Researcher: Which surface of the target does this nanobody cover? The target is a bacterial DUF4242 domain-containing protein, and both chains are numbered sequentially, with no antibody numbering scheme.

Target: MPKFIIERELPGAGALPQQELKAISQKSCDVLREMGPEVQWLESYITGDKIYCVYIAPNEGLIREHAQKGEFPINSVSRVMNVIDPTTAE

Starting binder: QVQLVESGGGLVQAGGSLRLSCAVSGRTDYVFFAGWFRQAPGKEREFVATIRWYTGSTLYADSVKGRFTISRDTAKNMVFLQMNSLKIEDTALYYCAVSESLRGEPPTRPEQYKYWGQGTQVTVSS

The two are predicted to dock like this:
Amino acid sequence: MPKFIIERELPGAGALPQQELKAISQKSCDVLREMGPEVQWLESYITGDKIYCVYIAPNEGLIREHAQKGEFPINSVSRVMNVIDPTTAE
Amino acid sequence: QVQLVESGGGLVQAGGSLRLSCAVSGRTDYVFFAGWFRQAPGKEREFVATIRWYTGSTLYADSVKGRFTISRDTAKNMVFLQMNSLKIEDTALYYCAVSESLRGEPPTRPEQYKYWGQGTQVTVSS
């Protein structure tokens, strides 16, 4: 099943308080429960002004539906074509 | 499902003060912004102030900056609008509103707010 990286511009993201991070996570999980098991949130990386989310889903349309229902910003959706790490050099 | 109930409106003389309250109930976990809007007869609903729920950072309309203060109590799920130095042009029906959208920029347009109270009337007399 395809993997996607979602880029979300959110000024001040790196300074979000723990209670807000919890609320964001709870809302994402609630939307995923409503949508069913086809869309899986793996993890998100929060930087200074952006959030990079990693999802597994059948297609990009479901990624955008999750963002619409959760009212999350979405700036780009990129399908992961390959993953490399130090073992790839072996 | 969020419900909003405003209170504290009334009749006040120009130069006076009022404090509006808004009780937020229901599923409050997803309140990311809370704001105040107002509507005078024959006019469109106008932005007054908003507060980012979890940080407390604020944004005001130019017409009220320095006179009005928005605040919130996250433990009691209350939003407040302290209105000082009231003017006759502040006469309006004041609405509390909540946005559940995750945003960096504070929402200042009515369509960006999902839940609304019924409003509380503020009348400023000379």

Modeller: It covers a helical face carrying the target's Gln19, Glu20, Ala23, Ile24, Lys27 and Asp30, plus neighbouring loops bearing Leu10, Pro17, Glu71, Phe72 and Pro73. Every structure and outcome here is computed, and none is measured.

Researcher: In CDR1, the binder's Phe32 rests against the target's Glu20, Ala23 and Ile24. How does p.Phe32Leu alter the interaction?

Modeller: The predicted interaction is diminished. Leu32 keeps only Glu20, and the binder's Tyr30 loses its hydrogen bond to the target's Gln26 backbone. The binder's Glu100 trades a backbone hydrogen bond to the target's Lys27 for a salt bridge. In this setting, the smaller side chain seems to cover the helix less well.

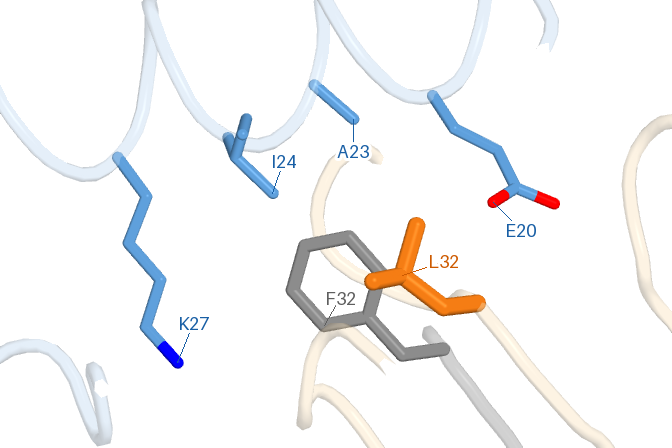
Here p.Phe32Leu is shown with target Glu20, Ala23, Ile24 and Lys27; close-ups colour the old side chain gray, the new one orange and target residues blue. The close-ups each come from a single predicted structure, whose polar contacts are dashed; the text counts only contacts that most of the models share.

Researcher: The binder's Lys114, in CDR3, only grazes the target's Glu71. Following p.Lys114Arg, how does the mutant compare with the parent sequence?

Modeller: It is predicted to bind comparably. Arginine keeps the positive charge and the same marginal contact, so the parent sequence stays.

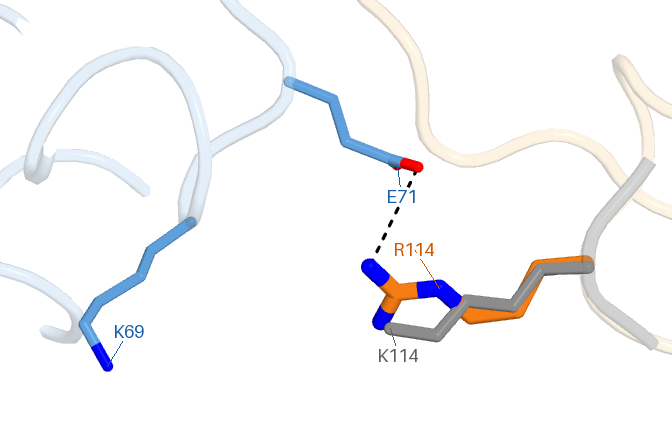
The p.Lys114Arg substitution beside target Lys69 and Glu71.

Researcher: Tyr30, in the binder's CDR1, lies against the target's Gln26 and Lys27, hydrogen-bonding to the Gln26 backbone and to Asp30. Gain, loss or no change from p.Tyr30Glu?

Modeller: A large predicted loss, with no reliable placement of the binder. Glutamate removes the ring and would bring negative charge near the target's Asp30, and either could be responsible.

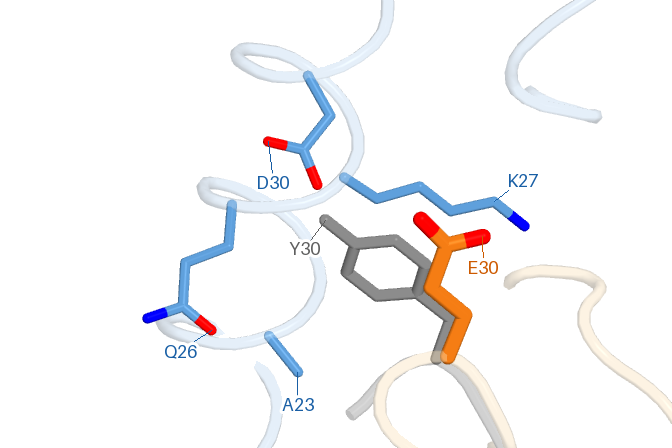
The p.Tyr30Glu substitution with target Ala23, Gln26, Lys27 and Asp30.

Researcher: Back to the binder's Phe32, over the target's Glu20, Ala23 and Ile24. Is binding preserved with p.Phe32Tyr?

Modeller: No, predicted binding is greatly reduced. Tyr32 keeps Glu20 and Ile24 but loses Ala23, and the binder's Tyr30 loses its bond to the target's Gln26 backbone. The added hydroxyl probably suits this close, largely nonpolar spot poorly.

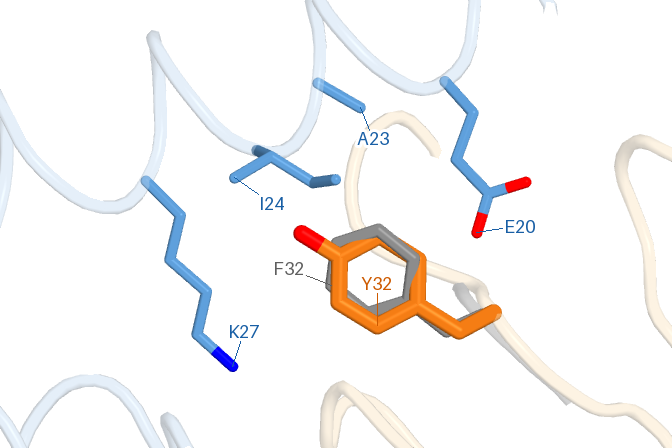
The p.Phe32Tyr substitution with target Glu20, Ala23, Ile24 and Lys27.

Researcher: The binder's Leu102, in CDR3, nestles among the target's Leu10, Ile24, Phe72 and Pro73, with a backbone-to-backbone hydrogen bond to Glu71. With the binder's Phe32 on the helix also changing, what does p.Phe32Leu/p.Leu102Ser do?

Modeller: The modelled interaction is severely diminished, and no dependable pose emerges. Leu32 alone was less damaging, which suggests that small, polar serine adds to the harm by vacating a hydrophobic pocket.

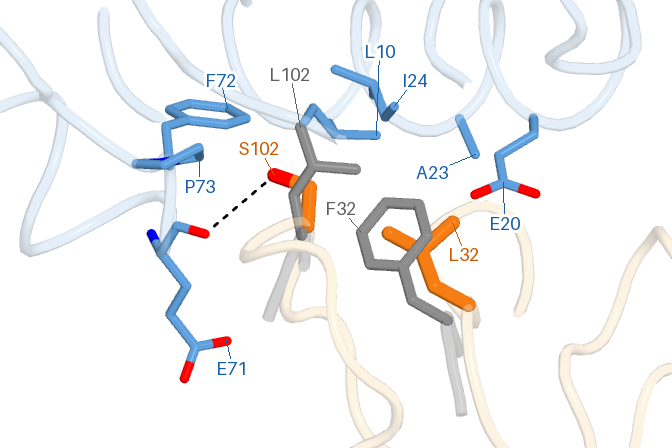
The p.Phe32Leu/p.Leu102Ser mutant with target Leu10, Glu20, Ala23, Ile24, Glu71, Phe72 and Pro73.

Researcher: The binder's Glu100, in CDR3, makes a backbone hydrogen bond to the target's Lys27 and sits near its Glu71. How does p.Glu100Thr compare?

Modeller: It is predicted to bind better, and becomes the parent sequence. Thr100 keeps the Lys27 bond and adds one to Glu71. Replacing repulsion between carboxylates with a hydrogen bond likely outweighs the costs: the binder's Tyr30 leaves the target's Gln26, and the binder's Asp29 approaches the target's like-charged Asp30.

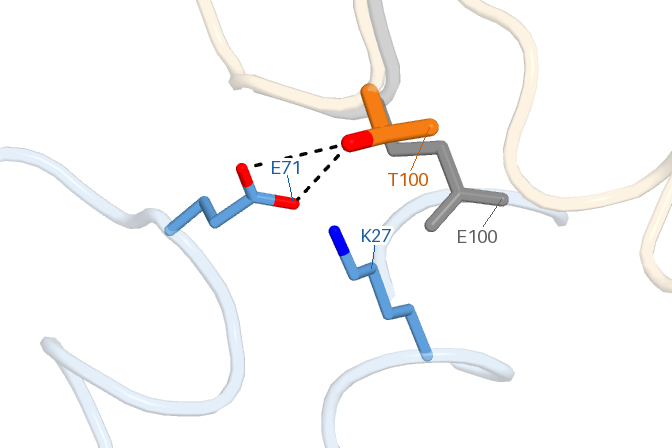
The p.Glu100Thr substitution with target Lys27 and Glu71.

Researcher: In CDR2, the binder's Tyr54 covers the target's Gln19, Glu20 and Ala23. Gain, loss or no change from p.Tyr54Gly?

Modeller: A large computed loss. Gly54 makes a backbone hydrogen bond to Gln19 but has no side chain to cover the helix. The binder's Leu102 also shifts toward the target's Leu16, losing Glu71, Phe72 and Pro73, so the ring may help seat the whole binder.

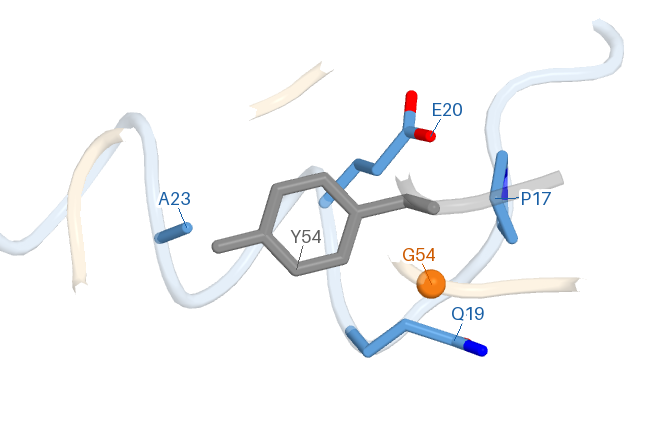
The p.Tyr54Gly substitution with target Pro17, Gln19, Glu20 and Ala23.

Researcher: Arg103, in the binder's CDR3, just brushes the target's Leu10. Does binding hold up with p.Arg103Ser?

Modeller: No, the prediction is reduced binding. Ser103 skims the target's Leu16 and Glu20, while the binder's Leu102 again gains Leu16 and loses Glu71, Phe72 and Pro73. Arginine may support the loop's position despite touching so little.

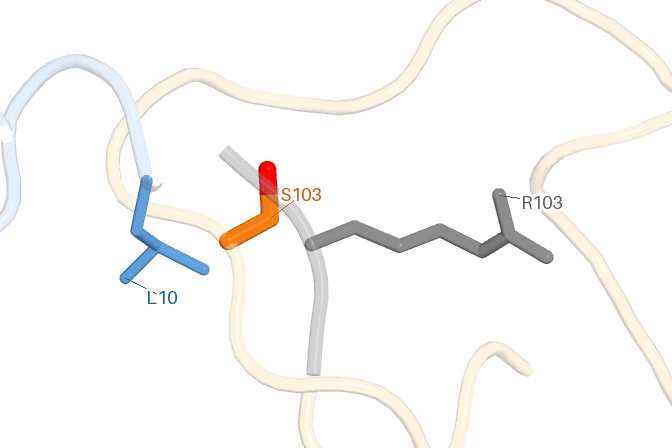
The p.Arg103Ser substitution beside target Leu10.

Researcher: The binder's Thr55, in CDR2, contacts the target's Pro17, and its Leu102 sits among the target's Leu10, Ile24, Phe72 and Pro73. How does p.Thr55Ser/p.Leu102Phe alter the interaction?

Modeller: The predicted interaction is enhanced, and both substitutions join Thr100 in the parent sequence. Ser55 still meets Pro17. Phe102 retains Leu10, Ile24, Phe72 and the Glu71 backbone bond, gives up Pro73, and reaches the target's Leu16, Glu20 and strand residue Ile51. The binder's Ser101 loses a hydrogen bond to Glu71. Fuller occupation of the pocket is a plausible reason, but neither substitution appears alone, so neither can take the credit.

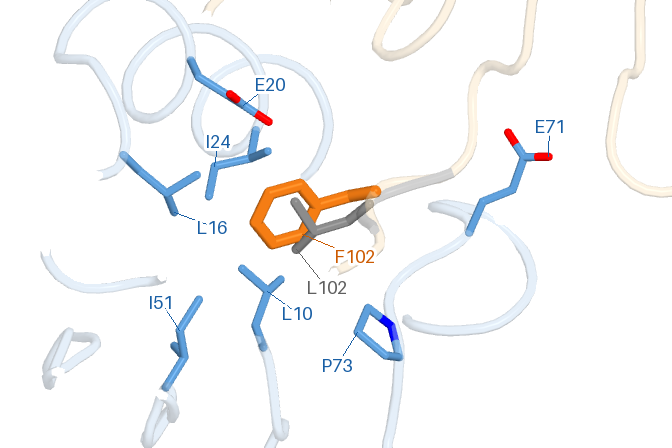
The p.Leu102Phe substitution with target Leu10, Leu16, Glu20, Ile24, Ile51, Glu71 and Pro73.

Researcher: The binder's Gln112, in CDR3, has no consistent contact with the target. Following p.Gln112Glu, how does binding compare?

Modeller: It is expected to be about the same, so the parent sequence stays. The binder's Tyr30 now leans on the target's Asp30, but Glu112 remains clear of the target, where its charge probably matters little.

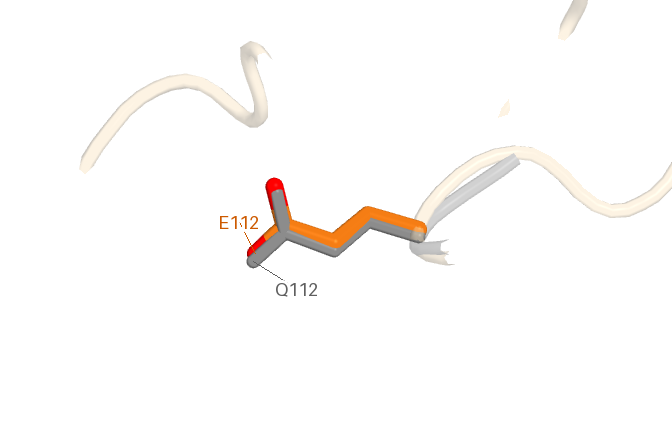
The p.Gln112Glu substitution, with no target residue close enough to draw.

Researcher: Take the binder's Tyr54 again, across the target's Gln19, Glu20 and Ala23. Gain, loss or no change from p.Tyr54Thr?

Modeller: A large predicted loss, leaving the binder's position uncertain. Short, branched threonine presumably cannot replace the broad face of the ring, any more than glycine can.

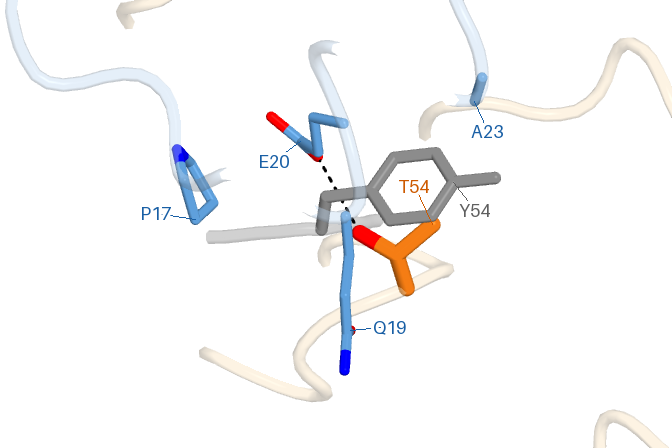
The p.Tyr54Thr substitution with target Pro17, Gln19, Glu20 and Ala23.

Researcher: Gly104, in the binder's CDR3, lightly touches the target's Leu10 and Pro11. Is binding preserved with p.Gly104Asn?

Modeller: No, modelled binding falls sharply. Asn104 presses against both residues, so more contact does not explain the result. The loop may need glycine's backbone freedom, or a polar amide may sit badly against these nonpolar neighbours.

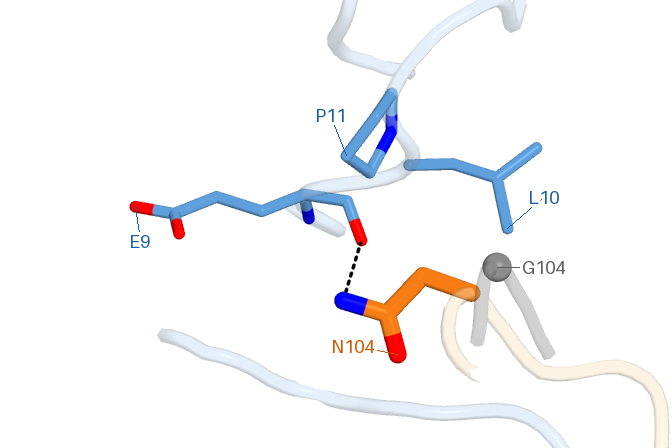
The p.Gly104Asn substitution with target Glu9, Leu10 and Pro11.

Researcher: At that same binder glycine, by the target's Leu10 and Pro11, what does p.Gly104Ser do?

Modeller: The predicted interaction is diminished, though less than with asparagine. Ser104 rests on Leu10. That ordering fits a tight spot where even a small side chain costs something.

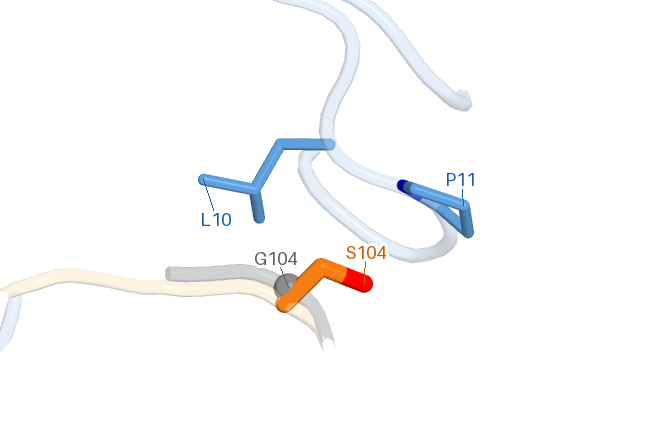
The p.Gly104Ser substitution with target Leu10 and Pro11.

Researcher: The parent sequence now carries Ser55, Thr100 and Phe102, and its Phe32 still meets the target's Glu20, Ala23 and Ile24. How does p.Phe32Leu compare here?

Modeller: It is predicted to bind better, and is carried forward. Leu32 holds Ile24 as well as Glu20 this time, while the binder's Phe102 leaves the target's Glu20 and gains Pro73. Positions 32 and 102 both touch Ile24, so a smaller residue at one may let a larger one settle at the other. That could explain the reversal, though the other inherited substitutions may contribute.

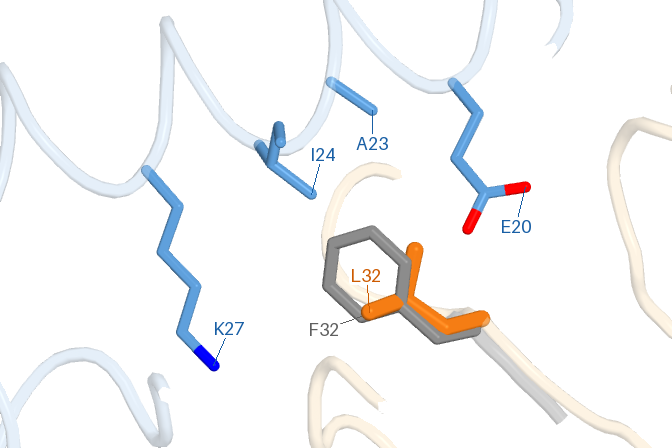
The p.Phe32Leu substitution with target Glu20, Ala23, Ile24 and Lys27.

Researcher: The binder's Arg52, in CDR2, lies against the target's Glu20 and forms a salt bridge with it, while its Gly104 skirts the target's Leu10 and Pro11. Gain, loss or no change from p.Arg52Ile/p.Gly104Ser?

Modeller: A large predicted loss, without a trustworthy pose. Isoleucine cannot form the salt bridge, which probably matters, but Ser104 is already unfavourable in an earlier parent sequence, so the blame cannot be cleanly divided.

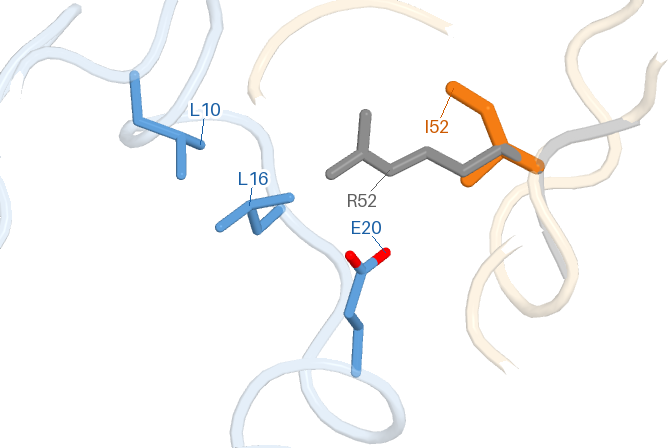
The p.Arg52Ile substitution, laid onto the earlier design's pose, with target Leu10, Leu16 and Glu20.

Researcher: With the binder's Tyr54 on the target's Gln19, Glu20 and Ala23, and its Gly104 by the target's Leu10 and Pro11, does binding survive p.Tyr54Arg/p.Gly104Leu?

Modeller: No, predicted binding is greatly reduced, and the binder finds no convincing placement. The mutant loses the ring and adds bulk at the glycine. Either could suffice, judging by the other substitutions at these positions.

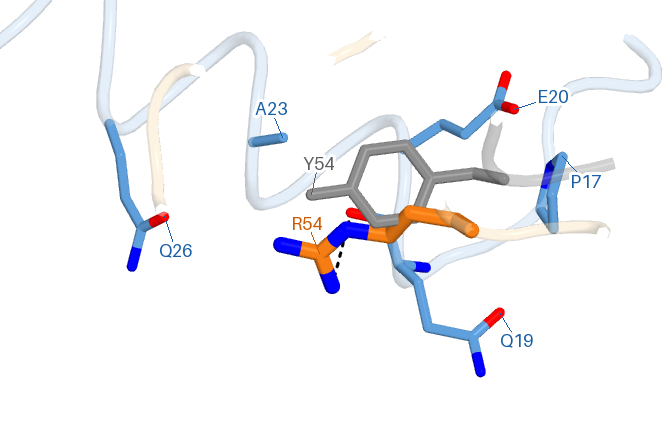
The p.Tyr54Arg substitution with target Pro17, Gln19, Glu20, Ala23 and Gln26.

Researcher: Which design is best overall?

Modeller: The one carrying p.Phe32Leu/p.Thr55Ser/p.Glu100Thr/p.Leu102Phe. It is predicted to bind far better than the starting binder, with a confidently modelled interface.

Final binder: QVQLVESGGGLVQAGGSLRLSCAVSGRTDYVLFAGWFRQAPGKEREFVATIRWYSGSTLYADSVKGRFTISRDTAKNMVFLQMNSLKIEDTALYYCAVSTSFRGEPPTRPEQYKYWGQGTQVTVSS

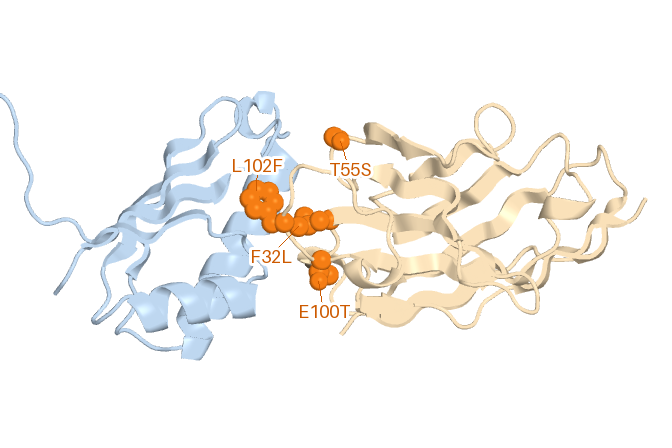
The whole final complex, with the target pale blue, the binder pale orange and side chains that differ from the start as orange spheres.

Researcher: What does this target want from a binder?

Modeller: The predictions favor a large hydrophobic residue at binder position 102, where phenylalanine reaches the target's Leu10, Leu16, Ile24, Ile51, Phe72 and Pro73. Position 32 suits a nonpolar side chain, with leucine preferred only in the background containing Ser55, Thr100 and Phe102. Position 100 suits neutral threonine, which can hydrogen-bond to the target's Glu71.

Along the helix, they favor keeping the binder's Tyr30 and Tyr54, and probably its Arg52 opposite the target's Glu20. In the final model, the binder's Arg27 also forms a salt bridge with the target's Asp30. The binder's Arg103 and Gly104 are best retained despite their light contacts, while positions 112 and 114 tolerate the modest changes tried.

The predictions argue against glutamate at binder positions 30 and 100, tyrosine at 32, small residues at 54, added side chains at 104 and, probably, a small polar residue at 102.